# Designing a minibinder for single-stranded DNA-binding protein

The target was a single-stranded DNA-binding protein, or possibly one domain of it: MIKLQFIGYLGRDVVRKEVNGNVVLNFPVAVNERFRNREGVLEERTTWVDCSLWNREVMAAHLHQGTLVYVEGGPRVEGYITRTDQPAAAIRLRVYHMQLLSRKDEERRRPAPVEVPAVPEQELVEEQPADDLPF

The starting design was an 87-residue minibinder: GGVELSEAEFEELKRLYAELMAALEAGDQKAINAAKDKLEKFAAEHADENGYFENAFEEKEGNTTTYMKIRIDPNGNLQMMRLTIEQ

Predicted structure:
């Protein structure tokens, strides 16, 4: 069994397709890393993971270029030939779990425009996580 | 590149990582946000001269091997990968 879990950003907007009455959402997620080249210079590389999410059509409205996601699924590598007749490989992921995540410096949360700002007396609710770590 | 972690700092990174993974698997958005925030703060404290924090490690438990990579860029954006292979 091989399982891949990752957090990354959509490289472009989701593509919705329908296949035999089932909806698939296809989206590429970028994973960036730094490495030193043969001359010892620090460079950055982008690896693309081609994600497919079946029968979760409502997610399409949230899957845009730059969206931060957690995805989990079964990976496979496929070889193909580019339009310039070059051999290439793609990492494909059949997604079976995902979460939308908040980006650092993301858009502000907006209160409901018609709601009076009367917050219930729950100011003592603990919002901060405990320092204890789950294991 | 990045700054080498002490043994104690590395154990803290592993604890923070485990907290994030547990939250993600539970789908608990509040816990996910809290765990992300802790990792981002840890990364800021250990960022290299270019503002990046990167670390990778592997763990073996029984017939399972797990490979981990984590990256937080100078803007505080988190990327992560976990590959699990069960024999």
């Amino acid at each position: 069994m091989i399982k891949l879990q990752f957090i990354g950003y959509l490289g472009r907007d989701v593509v919705r397709k329908e296949v035999n009455g089932n909806v698939v959402l296809n989206f590429p997620v970028a994973v960036n890393e730094r490495f030193r080249n043969r001359e010892g210079v620090l460079e950055e590389r982008t690896t693309w993971v081609d994600c497919s999410l079946w029968n979760r059509e409502v997610m399409a409205a949230h899957l845009h270029q730059g969206t931060l996601v957690y995805v989990e699924g079964g990976p496979r590598v496929e070889g193909y030939i580019t339009r310039t007749d070059q051999p290439a490989a793609a990492i494909r992921l059949r997604v079976y779990h995902m979460q939308l995540l908040s980006r650092k410096d993301e858009e502000r949360r907006r209160p409901a425009p018609v709601e009076v700002p009367a917050v219930p007396e729950q100011e003592l609710v603990e919002e901060q996580p405990a320092d204890d770590l789950p294991f | 590149g990045g700054v080498e972690l002490s043994e104690a700092e590395f154990e803290e990174l592993k604890r923070l990582y485990a907290e994030l993974m547990a939250a993600l698997e539970a789908g608990d958005q509040k816990a996910i946000n809290a765990a992300k925030d802790k990792l981002e703060k840890f990364a800021a404290e250990h960022a290299d001269e270019n503002g990046y924090f990167e670390n990778a490690f592997e763990e073996k438990e029984g017939n399972t091997t797990t490979y981990m990579k984590i990256r937080i860029d100078p803007n505080g954006n988190l990327q992560m990968m976990r590959l699990t292979i069960e024999q």

The site consisted mostly of β-strands. The binder's third strand ran alongside target Met1 to Ile7, with binder Met80, Arg82, Thr84 and Glu86 making backbone hydrogen bonds. Its other strands met target Asn32 to Arg34, while its helices reached target Gln5, Tyr70, Ser102 and Lys104.

All structures and binding outcomes here were computed, and none was measured. Each candidate was built from, and compared with, the best design so far, called the parent. Substitutions always refer to the binder.

## Candidate 1

For p.Glu19Met+p.Ala34Thr+p.Gln79Phe+p.Ile85Thr, the prediction was that binding went down.

Binder Gln79 had packed against target Tyr9, Val31 and Asn32 and hydrogen-bonded to Ala30 and Asn32. Phenylalanine, whose ring lacks polar groups, kept only the Tyr9 contact. The smaller binder Thr85 gave up isoleucine's packing on target Ile2. Either loss could have mattered, whereas binder positions 19 and 34 made no lasting contact.

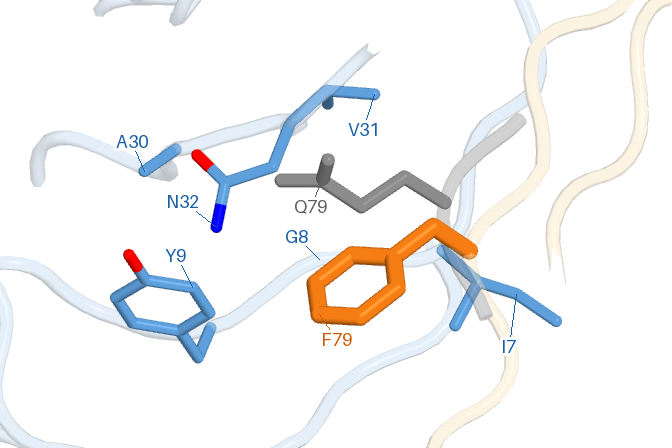
The p.Gln79Phe substitution near target Tyr9, Val31 and Asn32, with the old side chain gray, the new one orange and target residues blue. Each close-up shows one of several predicted models, with close polar atoms joined by dashes; the text counts only contacts that most of the models share.

## Candidate 2

The predicted effect of p.Arg15Phe+p.Ala18Ser+p.Glu40Tyr+p.Leu83Trp on binding was a large reduction.

Uncharged binder Tyr40 lost the glutamate's salt bridge to target Lys104. Binder Trp83 still lay against target Leu4, though its bulky ring may have fitted less well than leucine. Binder positions 15 and 18 stayed out of contact, and no single cause could be separated.

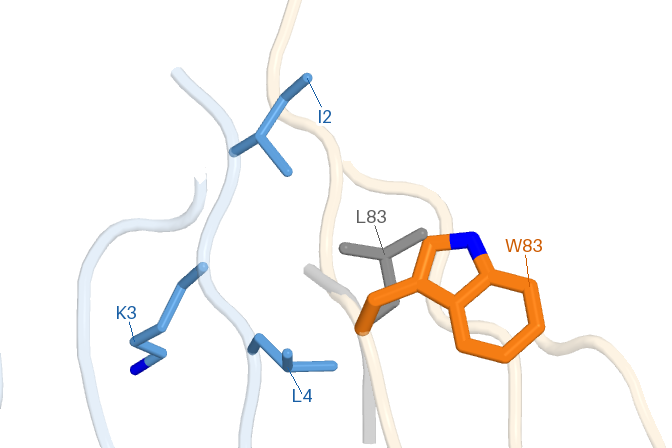
The p.Leu83Trp substitution beside target Ile2, Lys3 and Leu4.

## Candidate 3

The p.Glu12Arg+p.Arg15Gln+p.Leu24Gln+p.Asn75Gly variant was predicted to engage the target far less strongly than the parent.

Binder Gln24 retained leucine's contact with target Tyr70, position 75 remained marginal, and positions 12 and 15 stayed clear of the target. Elsewhere, binder Glu54 stopped packing on target Arg34 and sat near the like-charged Glu33, and binder Gln79 lost its hydrogen bond to target Ala30. Contacts at the substituted positions did not explain so large a drop.

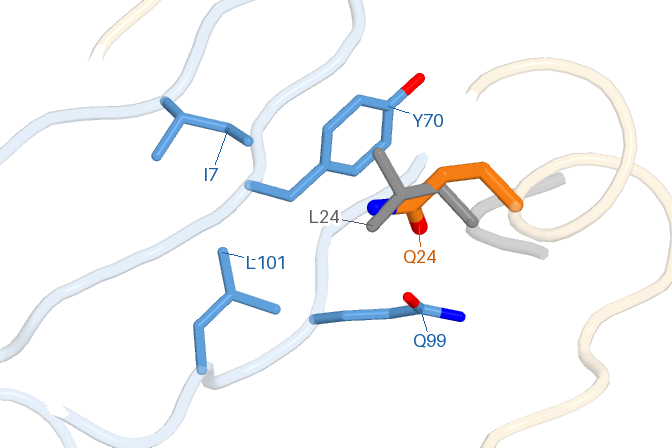
The p.Leu24Gln substitution with target Ile7, Tyr70, Gln99 and Leu101.

## Candidate 4

The computed call for p.Arg15Lys+p.Leu83Lys was weaker binding.

The exchange at binder position 15 conserved the charge and involved no stable contact. Binder Lys83, however, left target Leu4 and leaned on Ile2. It was the likelier cause, since a charged side chain is a poor replacement in a leucine-to-leucine hydrophobic contact.

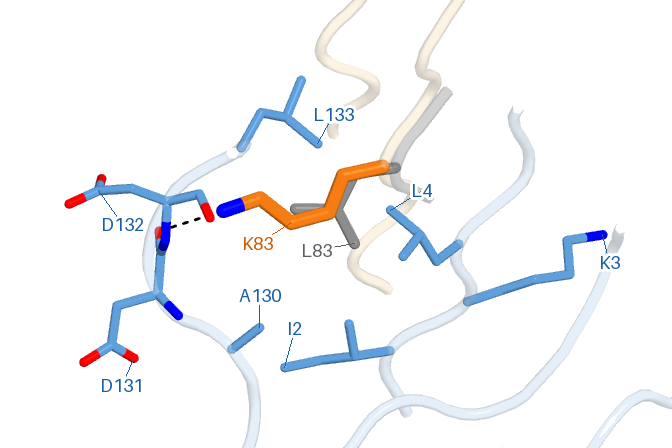
The p.Leu83Lys substitution near target Ile2, Lys3 and Leu4.

## Candidate 5

Judged against the parent, the predicted effect of p.Gly1Gln+p.Thr84Ser was neutral.

Binder Ser84 kept the backbone hydrogen bond to target Lys3, which does not involve threonine's methyl group. Binder Gln1 reached target Arg36, where glycine had only grazed Arg34, with no net benefit. Binder Met21 lost its contact with target Gln5, as it had in every earlier candidate, so that loss alone seemed a poor explanation for their declines.

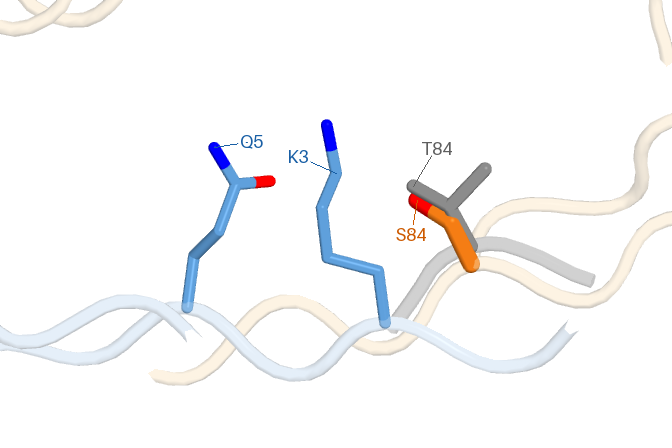
The p.Thr84Ser substitution beside target Lys3 and Gln5.

## Candidate 6

With p.Tyr52Trp+p.Arg82Trp, the binder was expected to hold the target much less strongly than the parent did.

Binder Trp52 packed on target Arg34 as tyrosine had. Binder Trp82 preserved the backbone bond and packing with target Gln5 and spread onto Ile7 and Tyr70, while binder Glu40 ended up near the like-charged target Glu106. The large rings may have strained the fit, but the contacts left the cause uncertain.

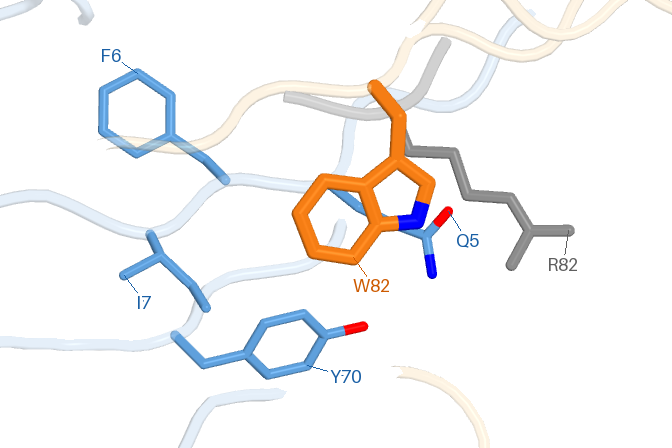
The p.Arg82Trp substitution with target Gln5, Phe6, Ile7 and Tyr70.

## Candidate 7

For p.Leu16Thr+p.Ala34Val, predicted binding stayed flat.

Neither binder position touched the target consistently, before or after. Threonine and valine are β-branched and generally less suited to helices than the residues they replaced, yet the pair appeared to be tolerated.

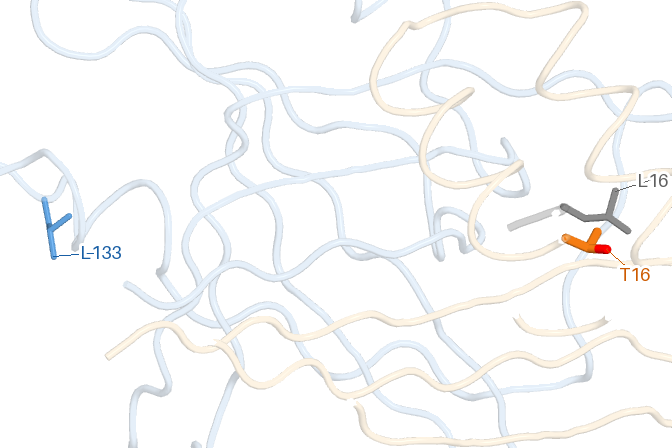
The p.Leu16Thr substitution with target Leu133.

## Candidate 8

The modelled effect of p.Asn50Trp+p.Lys69Trp+p.Asn77Glu+p.Leu83Lys was a steep reduction in binding.

The binder shifted on the target. Binder Trp69 lay against target Arg94, without lysine's salt bridge to Glu33, and binder Lys83 found no replacement for target Leu4. Binder positions 50 and 77 lost their faint contacts, and binder Asp48 and Glu54 gave up interactions with target Arg34. Lysine at 83 was again suspect, although the movement prevented assigning blame.

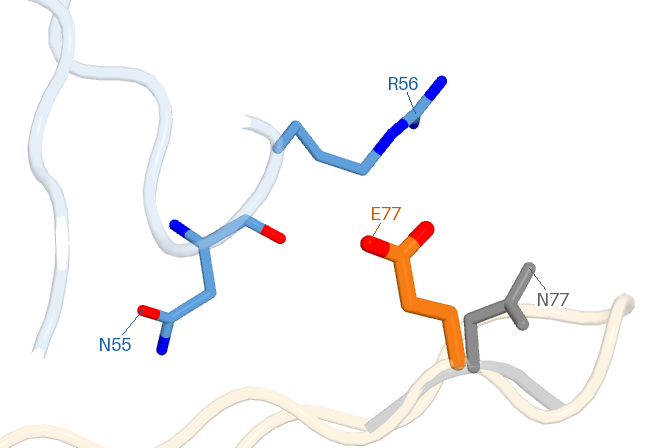
The p.Asn77Glu substitution near target Asn55 and Arg56, with the old binder superimposed on the new pose.

## Candidate 9

The p.Gln79Lys+p.Thr84Asp variant was computed to bind far more weakly than the parent.

Binder Asp84 maintained the backbone bond to target Lys3. Binder Lys79 still touched target Tyr9 and hydrogen-bonded to Asn32, but lost the bonds to the Ala30 and Asn32 backbones and the packing on Val31 and Asn32. Glutamine's amide both donates and accepts hydrogen bonds, which may explain why neither lysine nor phenylalanine reproduced its network. Aspartate, a poor strand former, could also have contributed.

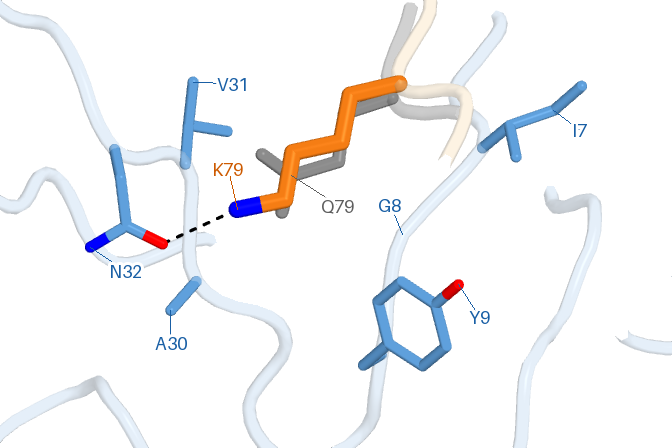
The p.Gln79Lys substitution among target Tyr9, Ala30, Val31 and Asn32.

## Candidate 10

The call for p.Arg15Thr+p.Lys30Tyr was essentially no change in predicted binding.

Both helical positions of the binder lacked persistent target contacts, whichever residue they held. This tolerance suggested that losing binder Arg15 had not itself driven the declines in candidates 2 to 4.

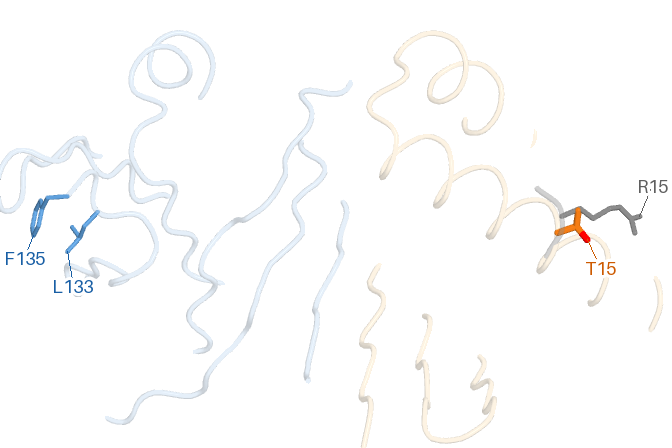
The p.Arg15Thr substitution with target Leu133 and Phe135.

## Candidate 11

Relative to the parent, p.Lys36Phe+p.Lys69Asn+p.Asn77Met+p.Leu83Gln caused a large reduction in predicted binding.

Binder Phe36 traded a hydrogen bond to the target Ser102 backbone for packing on Ile7, Leu101 and Arg103. Binder Met77, replacing a marginal asparagine, reached target Tyr9 and Pro111. These gains evidently did not compensate as binder Asn69 lost the salt bridge to target Glu33 and polar binder Gln83 left target Leu4. Every replacement of Leu83 had accompanied a decline, though never as a lone substitution.

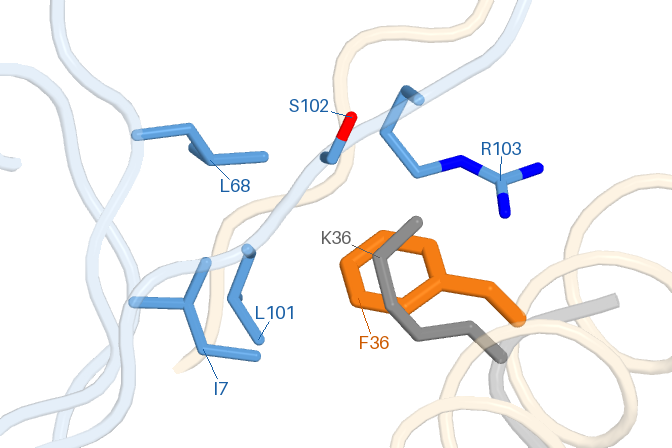
The p.Lys36Phe substitution near target Ile7, Leu101, Ser102 and Arg103.

## Candidate 12

The p.Glu54Phe+p.Arg71Phe variant was predicted to engage the target more strongly than the parent.

Binder Glu54 had formed a salt bridge, a hydrogen bond and a packing contact with target Arg34, whereas Phe54 rested on Glu33. Binder Arg71 had touched target Asn32 and paired with Glu44, whereas Phe71 covered Val31, Asn32 and Glu33. Aromatic rings can pack against the backbone and carbon atoms of polar residues, and this may have outweighed the lost, probably solvent-exposed, salt bridges. Both substitutions were carried forward into the new parent.

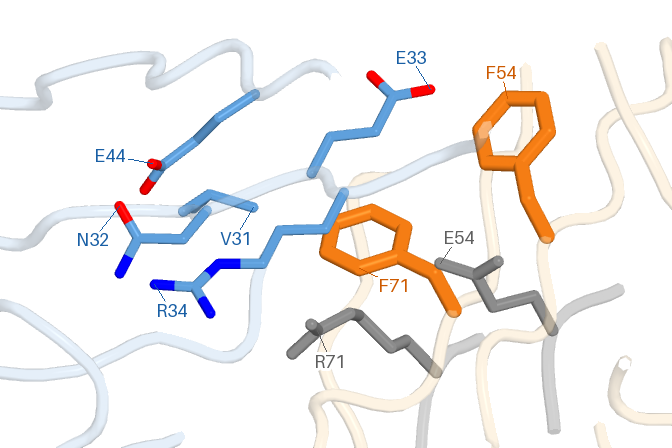
The p.Arg71Phe and p.Glu54Phe substitutions with target Val31, Asn32, Glu33, Arg34 and Glu44.

## Candidate 13

For p.Lys36Asn+p.Glu40Met+p.Phe71Met+p.Leu78Trp, modelled binding fell below that of the new parent.

Binder Met71 touched only target Asn32, consistent with a flat ring covering this strand better. The short binder Asn36 lost target Leu101 and Ser102, and binder Met40 lost a glancing contact with target Lys104. Binder Trp78 added target Leu101 to leucine's Ile7 contact, apparently too little to offset these losses.

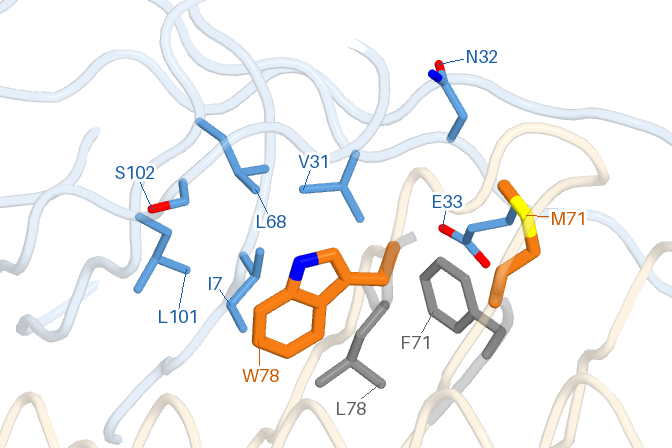
The p.Leu78Trp and p.Phe71Met substitutions with target Ile7, Leu101 and Val31 to Glu33.

## Candidate 14

The expected effect of p.Leu24His+p.Gly27Asn+p.Tyr52Pro+p.Arg82His on binding was neutral.

Binder His24 stayed against target Tyr70, and both it and binder Asn27 hydrogen-bonded to target Gln99, which leucine and glycine had only touched. Binder Pro52 kept target Arg34 and Leu42 and added Phe35, while binder His82 preserved arginine's interactions with target Gln5. The new hydrogen bonds may merely have replaced bonds to water.

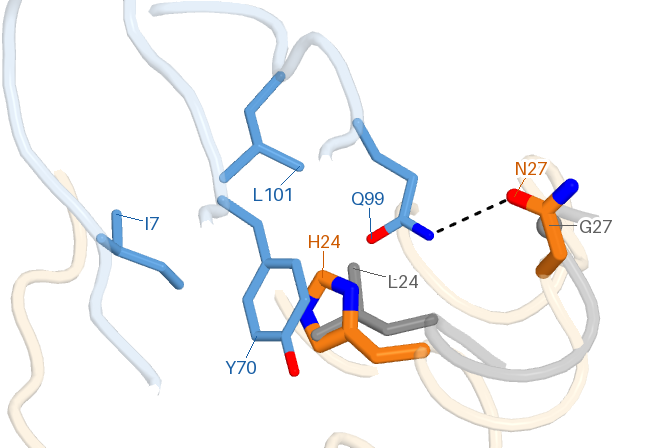
The p.Leu24His and p.Gly27Asn substitutions near target Tyr70, Gln99 and Leu101.

## Candidate 15

The p.Lys14Met+p.Phe54Asp+p.Leu78Phe+p.Arg82Met variant was predicted to bind about as strongly as the parent.

Binder Phe78 and Met82 retained the contacts with target Ile7 and Gln5, respectively, and position 14 made none. Binder Asp54 left target Glu33 and only brushed Arg34. That the ring could go hinted that Phe71 had contributed more in candidate 12. Binder Gln79 also lost contacts with target Tyr9 and Asn32 while gaining Ile7, so its network had some latitude.

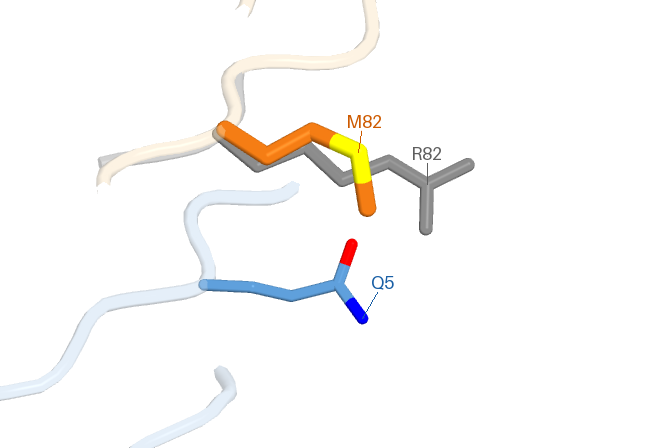
The p.Arg82Met substitution beside target Gln5.

## Candidate 16

The computed call for p.Lys69Tyr+p.Arg82Met was level binding.

Binder Lys69 had paired with target Glu33 but sat near the positive Arg45. Tyrosine gave up both the attraction and the repulsion, packing on Glu33 and hydrogen-bonding to the target Arg34 backbone in a seemingly even exchange. Binder Met82 again held target Gln5, suggesting that this position needed no charge.

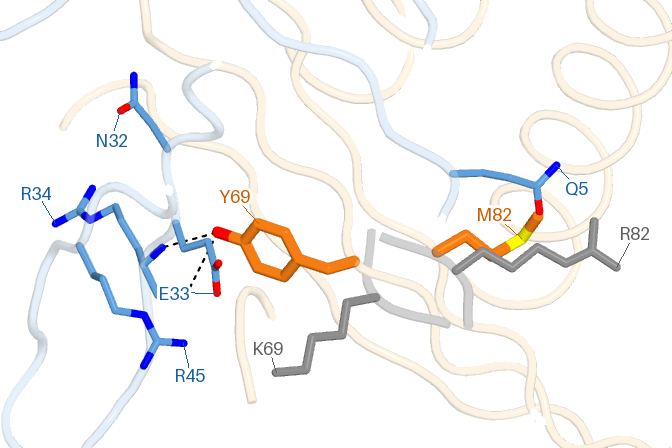
The p.Arg82Met and p.Lys69Tyr substitutions with target Gln5, Glu33, Arg34 and Arg45.

## Candidate 17

Measured only by prediction against the parent, the effect of p.Lys36Met+p.Phe54Trp was neutral.

Binder Met36 packed on target Arg103 in place of lysine's contacts with Leu101 and Ser102. Binder Asn33 picked up hydrogen bonds to target Ser102 and Arg103, perhaps compensating. Binder Trp54 kept the packing on target Glu33 and added a hydrogen bond to it, without a net gain.

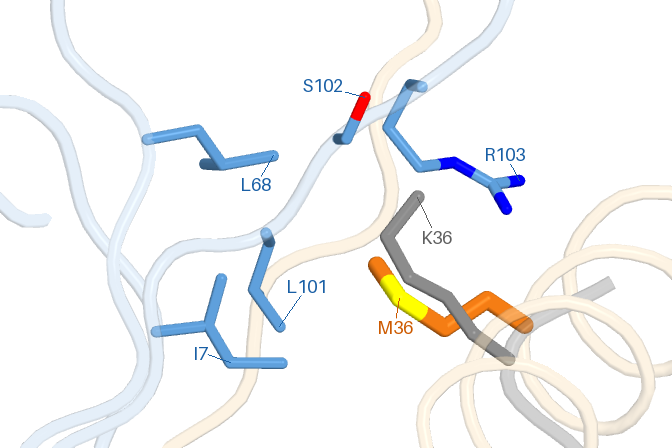
The p.Lys36Met substitution near target Leu101, Ser102 and Arg103.

## Candidate 18

The p.Gln29Met+p.Glu40Arg+p.His46Asn+p.Asn75Asp variant was predicted to hold the target more strongly than the parent did.

Binder Met29 packed on target Gln99 and Leu101, giving a hydrophobic contact where glutamine had only skimmed the surface. Binder Arg40, replacing a glutamate that hardly reached target Lys104, lay along that residue and formed a salt bridge with Glu107. Binder Asp75 lost asparagine's packing on target Asp105, and position 46 stayed out of contact. Met29 and Arg40 were the plausible contributors, but neither was tested alone. All four substitutions were kept.

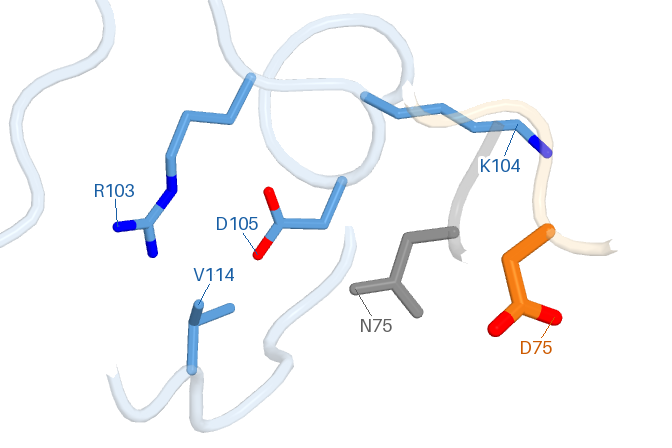
The p.Asn75Asp substitution near target Arg103, Lys104 and Asp105.

## The best design

Candidate 18, which also carried the substitutions of candidate 12, was the best overall. It had a confidently modelled interface and was predicted to bind better than the starting design.

Its sequence was: GGVELSEAEFEELKRLYAELMAALEAGDMKAINAAKDKLRKFAAENADENGYFFNAFEEKEGNTTTYMKIFIDPDGNLQMMRLTIEQ

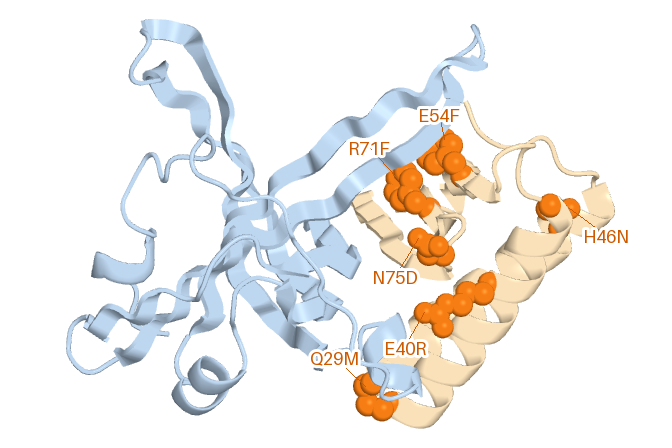
The final complex, with the target pale blue, the binder pale orange and side chains that differ from the start shown as orange spheres.

## What the target wanted from a binder

The predictions favored an intact strand pairing between binder positions 80 to 86 and target Met1 to Ile7. Along it, they favored aliphatic side chains at binder 83 and 85, against target Leu4 and Ile2, and glutamine at binder 79 for hydrogen bonding near target Ala30 and Asn32. Binder 82 accepted arginine, histidine or methionine, and 84 accepted threonine or serine.

Beside this strand, the predictions favored phenylalanine at binder 71, over target Glu33, while binder 54 was permissive and 69 took lysine or tyrosine. On the helical side, they favored methionine at binder 29 against target Leu101, a long side chain at binder 36, and arginine at binder 40 near target Glu107.

The predictions argued against polar or very bulky residues at binder 83, phenylalanine or lysine at 79, and tryptophans together at 52 and 82. Substitutions confined to positions away from the interface brought no predicted gain. Because every candidate combined substitutions, these individual preferences remained inferences.